# Side chains at the interface of a minibinder and a toprim domain protein

The surface this binder covers is built from short helical stretches and their neighbouring loops, with aromatic, aliphatic and charged side chains lying close together. It belongs to a toprim domain-containing protein from Mycobacteroides abscessus.

Target sequence: MTVAGDRPRLYNTLSLWKPVETVAITEGELDAIAAESCGTRAVGVPGATSWQRYFREPFLGYQTVYILADGDEAGIQFANTVASDLPNARIVPMPKGSDVNDFVLREGREALKDRLK

The binder is a 68-residue minibinder that meets this surface with its third and fourth helices and the loop between them.

Starting sequence: SEDDFIDEVMNNPEAFKEFIKKAEKVERRKGSPELSFDLDLAKQFEERPDNREALRRVLKQLLRLIQQ

Predicted structure:
């Protein structure tokens, strides 16, 4: 497991190299892995303040970039920060008090896919 | 033109390797976080990536950074 925070970078960027119409952004590596387990290509940001505007370039060509926001105020603020750099972004908040991993463990893999419509 | 150069880099493995090596030399001299990020992304490519639009965007940004 790679320790976050050594330098500004994104988790699971190999997902960007697949020819798909959409991709997801999550806060942290665990949530990106959870989204991937549901069949959603996902890239993790290693913390709410770690997003940099220059991370956006590989995302700008997608039809839609889903920002899977933790279901609290900090998660929504993270999503707004990322969305401010991505005109093709759509914020998808998790239920109150849940992150993506919690949601997937509780509701199952199809539930996440249904929210990305 | 810039688009012609990027097309060559994307379609010619030797041109790609040479471009990456030039970018690495600039990175060692300048040490910019943005340059390092774009270079790391481009280097993840061991085969021609299927998402050519993302690669094109990354290579264009990388080119602009090393020309500054």
């Amino acid at each position: 497991m790679t320790v976050a925070g050594d330098r500004p970078r994104l988790y699971n960027t190999l997902s960007l190299w697949k020819p798909v119409e959409t991709v997801a952004i999550t806060e942290g590596e665990l949530d990106a892995i959870a989204a991937e387990s549901c069949g959603t290509r996902a890239v993790g940001v290693p913390g709410a303040t770690s997003w940099q505007r220059y991370f956006r370039e590989p995302f700008l060509g997608y039809q839609t970039v889903y920002i899977l926001a933790d279901g609290d105020e900090a998660g929504i603020q993270f999503a707004n920060t990322v969305a401010s750099d991505l005109p093709n972004a759509r914020i998808v908040p998790m239920p109150k008090g849940s992150d993506v991993n919690d949601f997937v463990l509780r509701e199952g893999r199809e539930a996440l896919k249904d929210r990305l419509k | 033109s810039e688009d012609d150069f990027i097309d060559e880099v994307m379609n010619n493995p030797e041109a790609f390797k040479e471009f990456i090596k030039k970018a690495e030399k600039v990175e060692r001299r300048k040490g910019s976080p943005e340059l390092s990020f774009d270079l790391d992304l481009a280097k993840q490519f061991e085969e021609r990536p299927d998402n050519r639009e993302a690669l094109r965007r990354v290579l264009k940004q990388l080119l602009r950074l090393i020309q500054q």

All structures and effects on binding described here are computed rather than measured, and may be mistaken. Each trial makes one or more replacements in the running best, which at first is the starting design.

1. What happens with E34M/V58F, given that binder E34 in helix 3 rests against target Y54, and binder V58 in helix 4 against target P58? Predicted binding is greatly reduced, and the starting design stays. The variant has no reliable placement on the target, so there are no new contacts to inspect, and either replacement could be responsible.

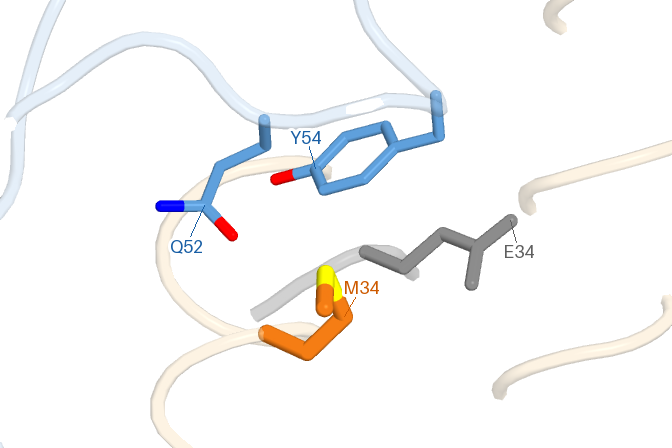
E34M is shown with target Q52 and Y54, with the old side chain in gray, the new one in orange and target residues in blue. Throughout, dashed lines are the polar contacts of just the one model drawn; the text counts only contacts that most of the models share.

2. Binder P33, in helix 3, only grazes target P8 and Y54, so what does P33W do? The replacement is predicted to be helpful and joins the running best. The tryptophan lies against target R7, P8 and Y54, while binder Q44 gains contact with target L14. The broad indole ring probably covers surface that proline cannot reach.

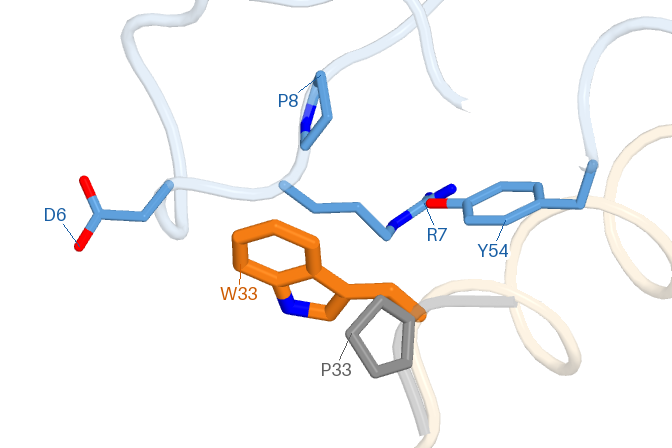
P33W is shown with target D6, R7, P8 and Y54.

3. Does D50E matter, when it adds just one methylene to a binder loop residue that touches target P19? In this design it is predicted to weaken binding sharply, and it is set aside. No dependable complex emerges. The charge is the same, and the contacts do not explain so large an effect.

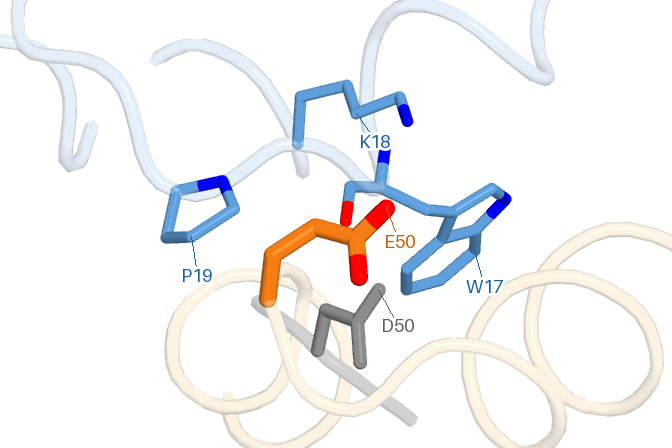
D50E is overlaid on the earlier design's pose, beside target W17, K18 and P19.

4. How does F37Q/R57Y fare, where binder F37 in helix 3 sits among target L10, Y54 and F55, and binder R57 in helix 4 lies along target E57 and L60? The variant is predicted to bind far more weakly and is dropped. Its position on the target is uncertain. A polar amide in a hydrophobic cluster could be costly, as could losing a positive charge beside a glutamate, but the trial cannot separate them.

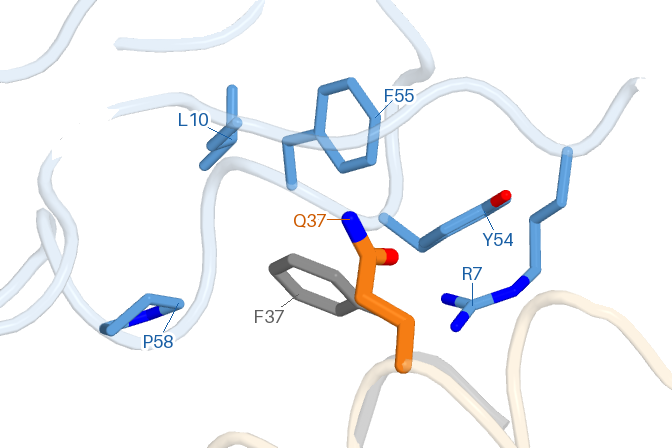
F37Q is overlaid on the earlier pose, among target R7, L10, Y54, F55 and P58.

5. In helix 3, binder E34 touches target Y54, while binder Q44 hydrogen-bonds to target T13 and W17 and touches L14; what follows from E34L/Q44F? The pair is predicted to be very harmful and is not kept. No trustworthy arrangement is found. Both replacements trade a polar group for hydrocarbon, and either might account for the loss.

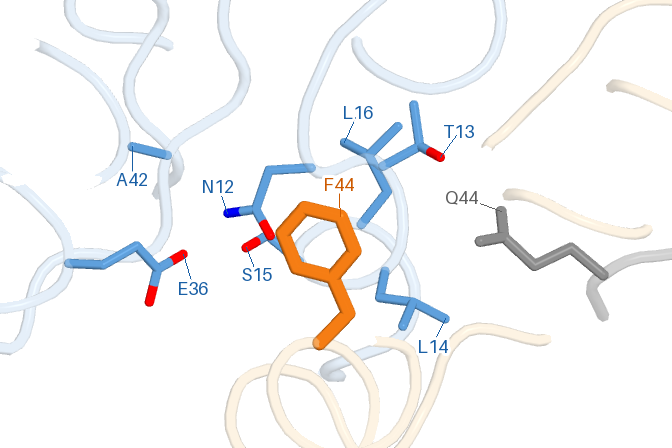
Q44F is laid onto the earlier pose, with target N12, T13, L14, S15, L16, E36 and A42.

6. What about F45N, at a helix 3 position where the binder's phenylalanine leans on target W17? Predicted binding is much reduced, so the running best stands. The variant cannot be placed with confidence. Asparagine's small polar amide is plausibly a poor partner for the tryptophan's nonpolar face.

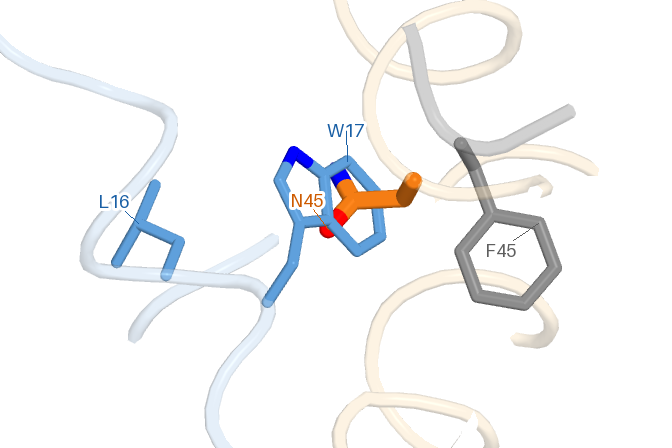
F45N is laid onto the earlier pose, next to target L16 and W17.

7. Binder E34 rests against the ring of target Y54, so what comes of giving it a ring of its own with E34F? This replacement is predicted to weaken binding greatly and is discarded. There is no credible complex to examine, but the position may need glutamate's charge or flexibility more than extra hydrophobic surface.

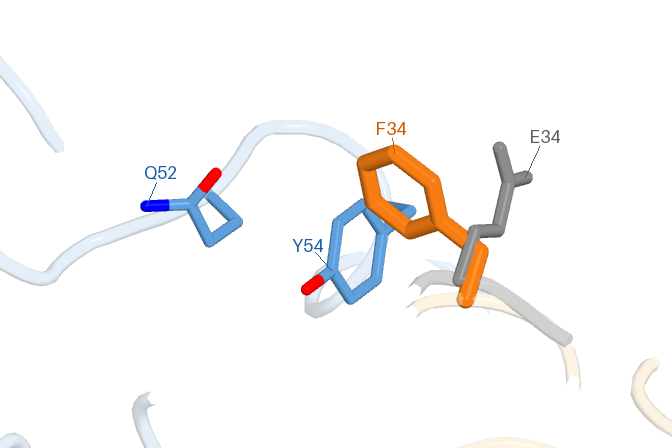
E34F appears on the earlier pose, near target Q52 and Y54.

8. What does W33E/Q44S do, when binder W33 covers target R7, P8 and Y54, and binder Q44 hydrogen-bonds to target T13 and W17? The design is predicted to bind much more weakly, and neither replacement is kept. Its binding geometry is unresolved. Glutamate lacks the indole's breadth, and serine may be too short to reach the hydrogen-bond partners, though their separate costs are unknown.

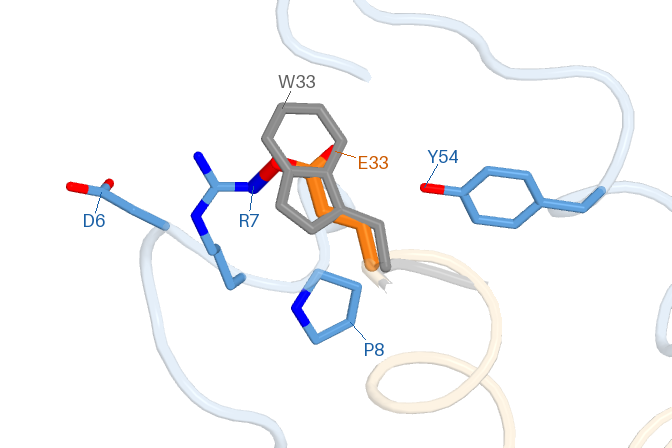
W33E is shown with target D6, R7, P8 and Y54.

9. Binder A54, in helix 4, touches target W17 with only a methyl for a side chain; how does the larger A54L compare? It is predicted to be very harmful, and alanine stays. No reliable fit appears. The likely reading is that the helix approaches the target too closely here to leave room for leucine.

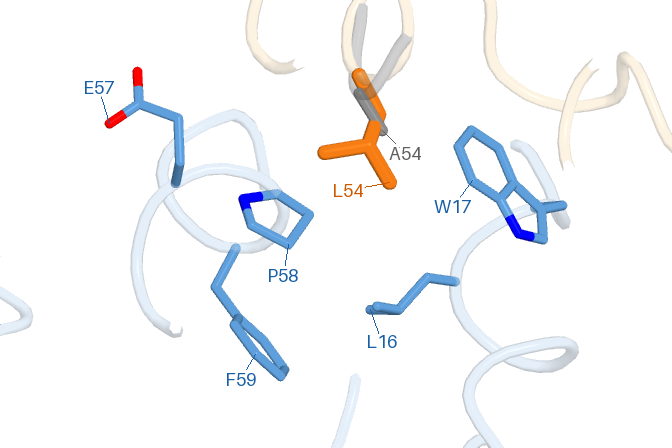
A54L appears on the earlier pose, with target L16, W17, E57, P58 and F59.

10. What does Q44F do alone, replacing the binder glutamine that meets target T13, L14 and W17? Predicted binding is sharply reduced, and the replacement is rejected. Although the new contacts cannot be read, phenylalanine cannot make glutamine's hydrogen bonds, and its ring may crowd the site. This replacement could by itself account for trial 5.

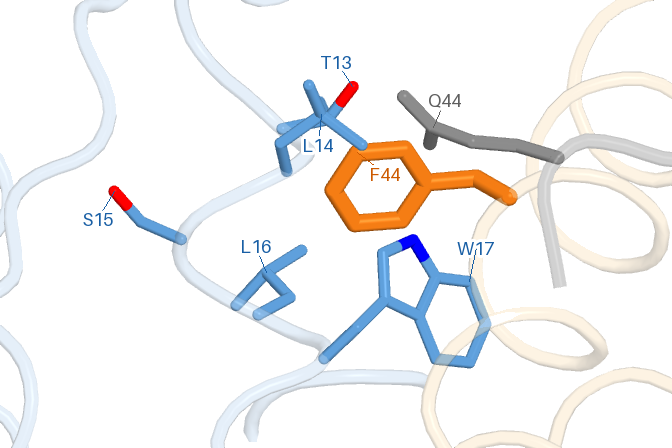
Q44F is overlaid on the earlier pose, beside target T13, L14, S15, L16 and W17.

11. How does helix 3 respond to E34F/L41K, with binder E34 against target Y54 and binder L41 against target T13 and W17? The pair is predicted to weaken binding severely and is left behind. The binder finds no convincing position. Lysine may bring a charge into a sheltered spot, but E34F alone already carries a large penalty, so this says little about L41K.

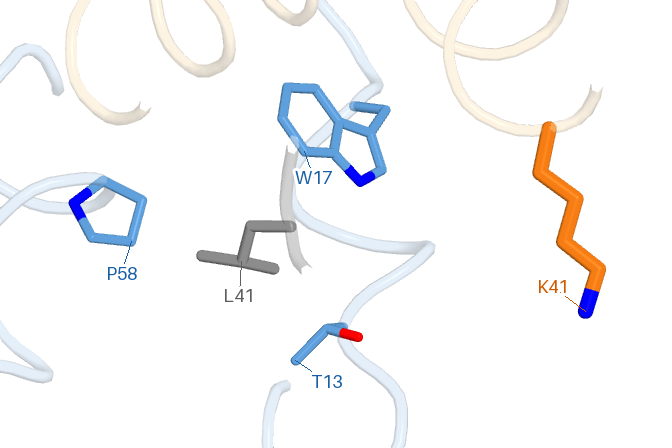
L41K is overlaid on the earlier pose, with target T13, W17 and P58.

12. What changes with W33M, which puts a flexible chain where the binder's indole meets target R7, P8 and Y54? The variant is predicted to bind more weakly, so tryptophan remains. Methionine holds only target P8. Elsewhere, binder F45, R48 and R57 gain contacts with target L16, W17 and G61 respectively, while binder L41 loses target W17. These gains apparently do not make up for the lost coverage.

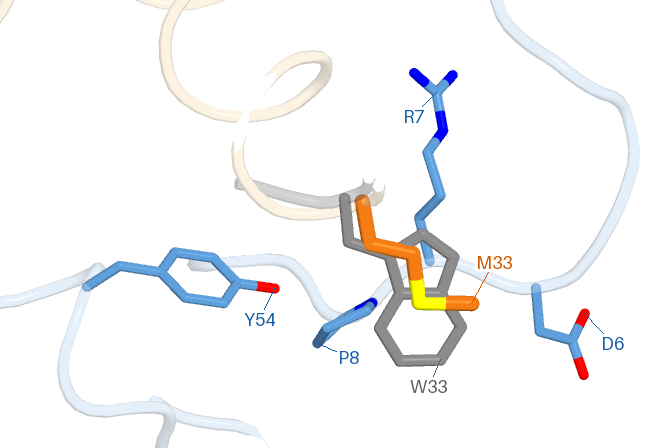
W33M is shown with target D6, R7, P8 and Y54.

13. And E34Y, which offers a ring bearing a hydroxyl where the binder's glutamate touches target Y54? It is predicted to be highly harmful and is not adopted. No well-defined complex results. Tyrosine and phenylalanine fare alike, suggesting that this position tolerates either a bulky ring or the loss of its charge poorly.

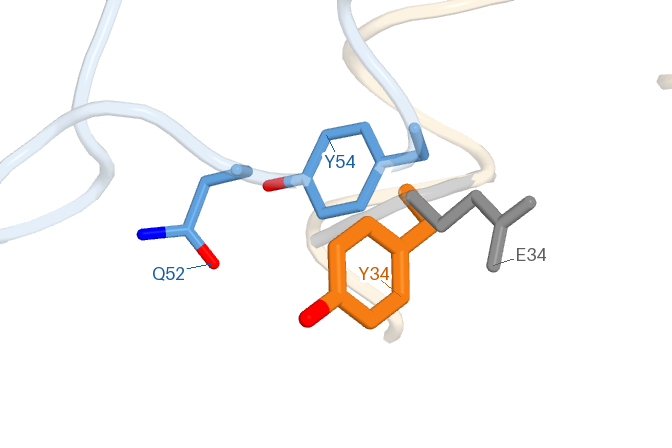
E34Y is laid onto the earlier pose, near target Q52 and Y54.

14. Binder Q44 hydrogen-bonds to target T13 and W17, and binder F45 leans on that same tryptophan; what is the effect of Q44E/F45A? Predicted binding is greatly improved, and both replacements enter the running best. Glutamate keeps the hydrogen bonds and the contact with target L14, and now also nestles against T13 and W17. Alanine still touches target W17. A carboxylate may accept those hydrogen bonds more strongly, and a smaller nonpolar neighbour may allow a closer fit, but neither can be credited alone.

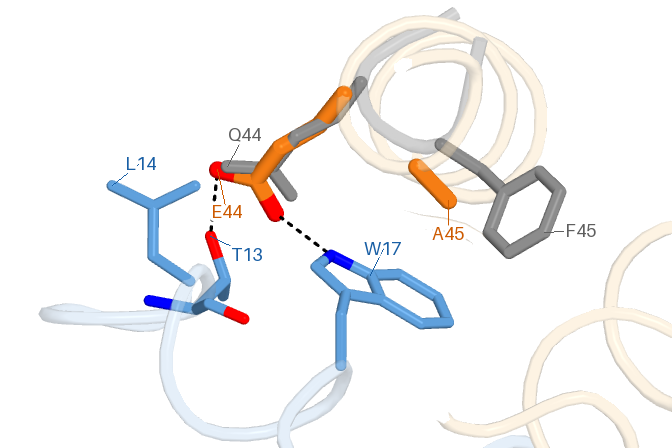
Q44E/F45A is shown with target T13, L14 and W17.

15. Does P49A make a difference, at a binder loop position with no consistent contact with the target? It is predicted to strengthen binding and is carried forward. The alanine touches target W17, binder D50 gains a backbone-to-backbone hydrogen bond with that residue, and binder D40 gains a salt bridge to target R9. Removing proline's constraint probably lets the loop settle against the tryptophan.

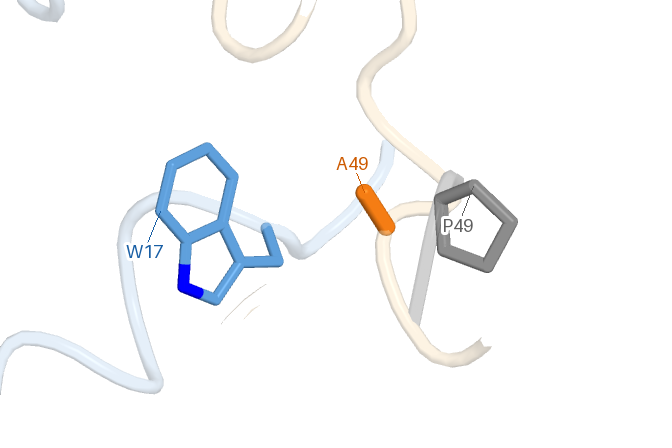
P49A is shown beside target W17.

16. What results from A49Y/R57Y, when binder A49 touches target W17, and binder R57 lies along target E57, L60 and G61 and forms a salt bridge with the glutamate? The design is predicted to bind far more weakly, and the running best is retained. Its placement is unreliable. Tyrosine may crowd the loop, and it cannot supply arginine's salt bridge. R57Y also features in trial 4, but in neither trial is its effect isolated.

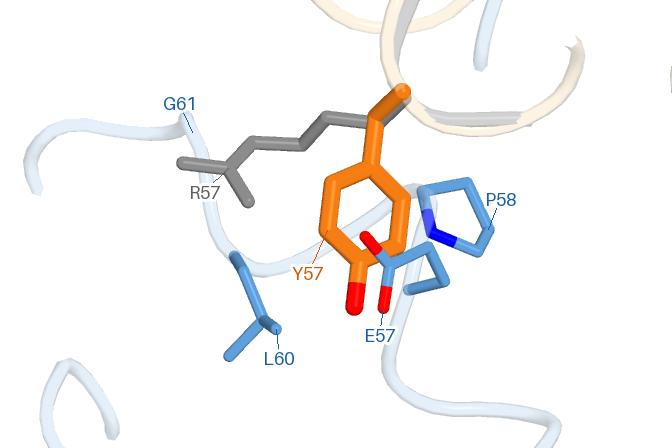
R57Y appears on the earlier pose, with target E57, P58, L60 and G61.

17. Binder D38 in helix 3 has no lasting target contact, while binder D50 touches target P19 and bonds to the backbone of target W17; how does D38F/D50E fare? Predicted binding is improved, and the pair joins the running best. The phenylalanine reaches target Y54 and E57, and the glutamate keeps aspartate's contacts. Binder D40 loses its bridge to target R9, and binder V58 loses target P58. The new aromatic contact may contribute, but D38F is not tested alone. Set beside trial 3, the result suggests that the effect of D50E depends on the surrounding sequence.

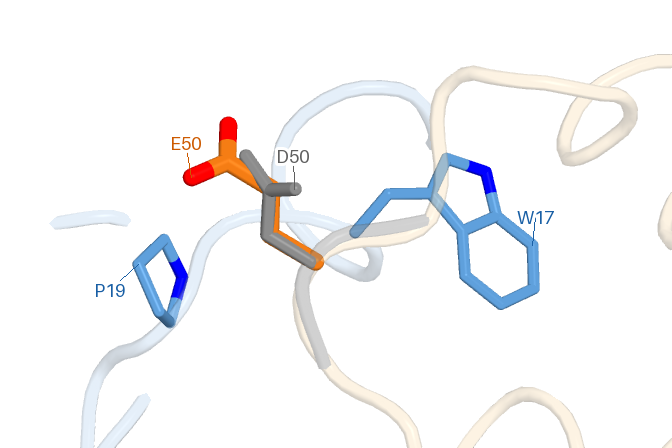
D50E is shown with target W17 and P19.

The design from trial 17 is the best overall. It carries P33W/D38F/Q44E/F45A/P49A/D50E and is predicted to bind far more tightly than the start.

Final sequence: SEDDFIDEVMNNPEAFKEFIKKAEKVERRKGSWELSFFLDLAKEAEERAENREALRRVLKQLLRLIQQ

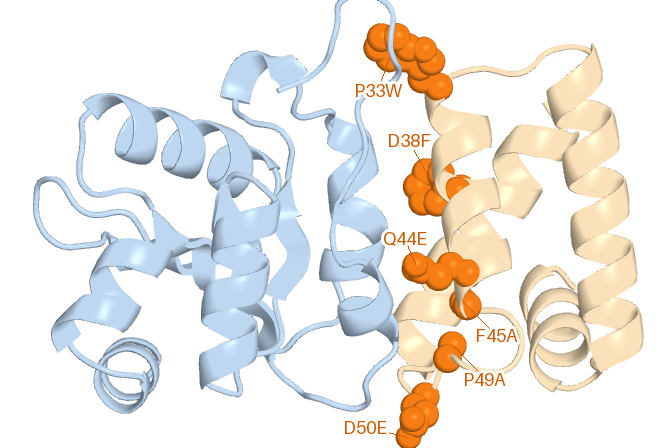
The whole final complex is shown with the target in pale blue, the binder in pale orange and side chains that differ from the start as orange spheres.

What, then, does this target want from a binder? The predictions favor a close fit around target W17, made by binder L41 and small alanines at 45, 49 and 54. Hydrogen bonds accompany this packing: binder E44 reaches target T13 and W17, the backbones of binder E50 and N51 pair with that of target W17, and binder N51 also bonds to target Y62 and the backbone of target L16.

Over the patch running from target R7 and P8 to Y54 and F55, the predictions favor aromatic side chains at binder 33, 37 and 38, with the clearest evidence for tryptophan at 33, alongside a glutamate kept at 34. Complementary charges complete the modelled interface, with binder D40 meeting target R7 and binder R57 meeting target E57.

The predictions disfavor aromatic rings at binder 34, phenylalanine at 44, polar asparagine at 45 and the bulk of leucine at 54. Even an exchange as mild as aspartate to glutamate at 50 needs checking in the design that will carry it.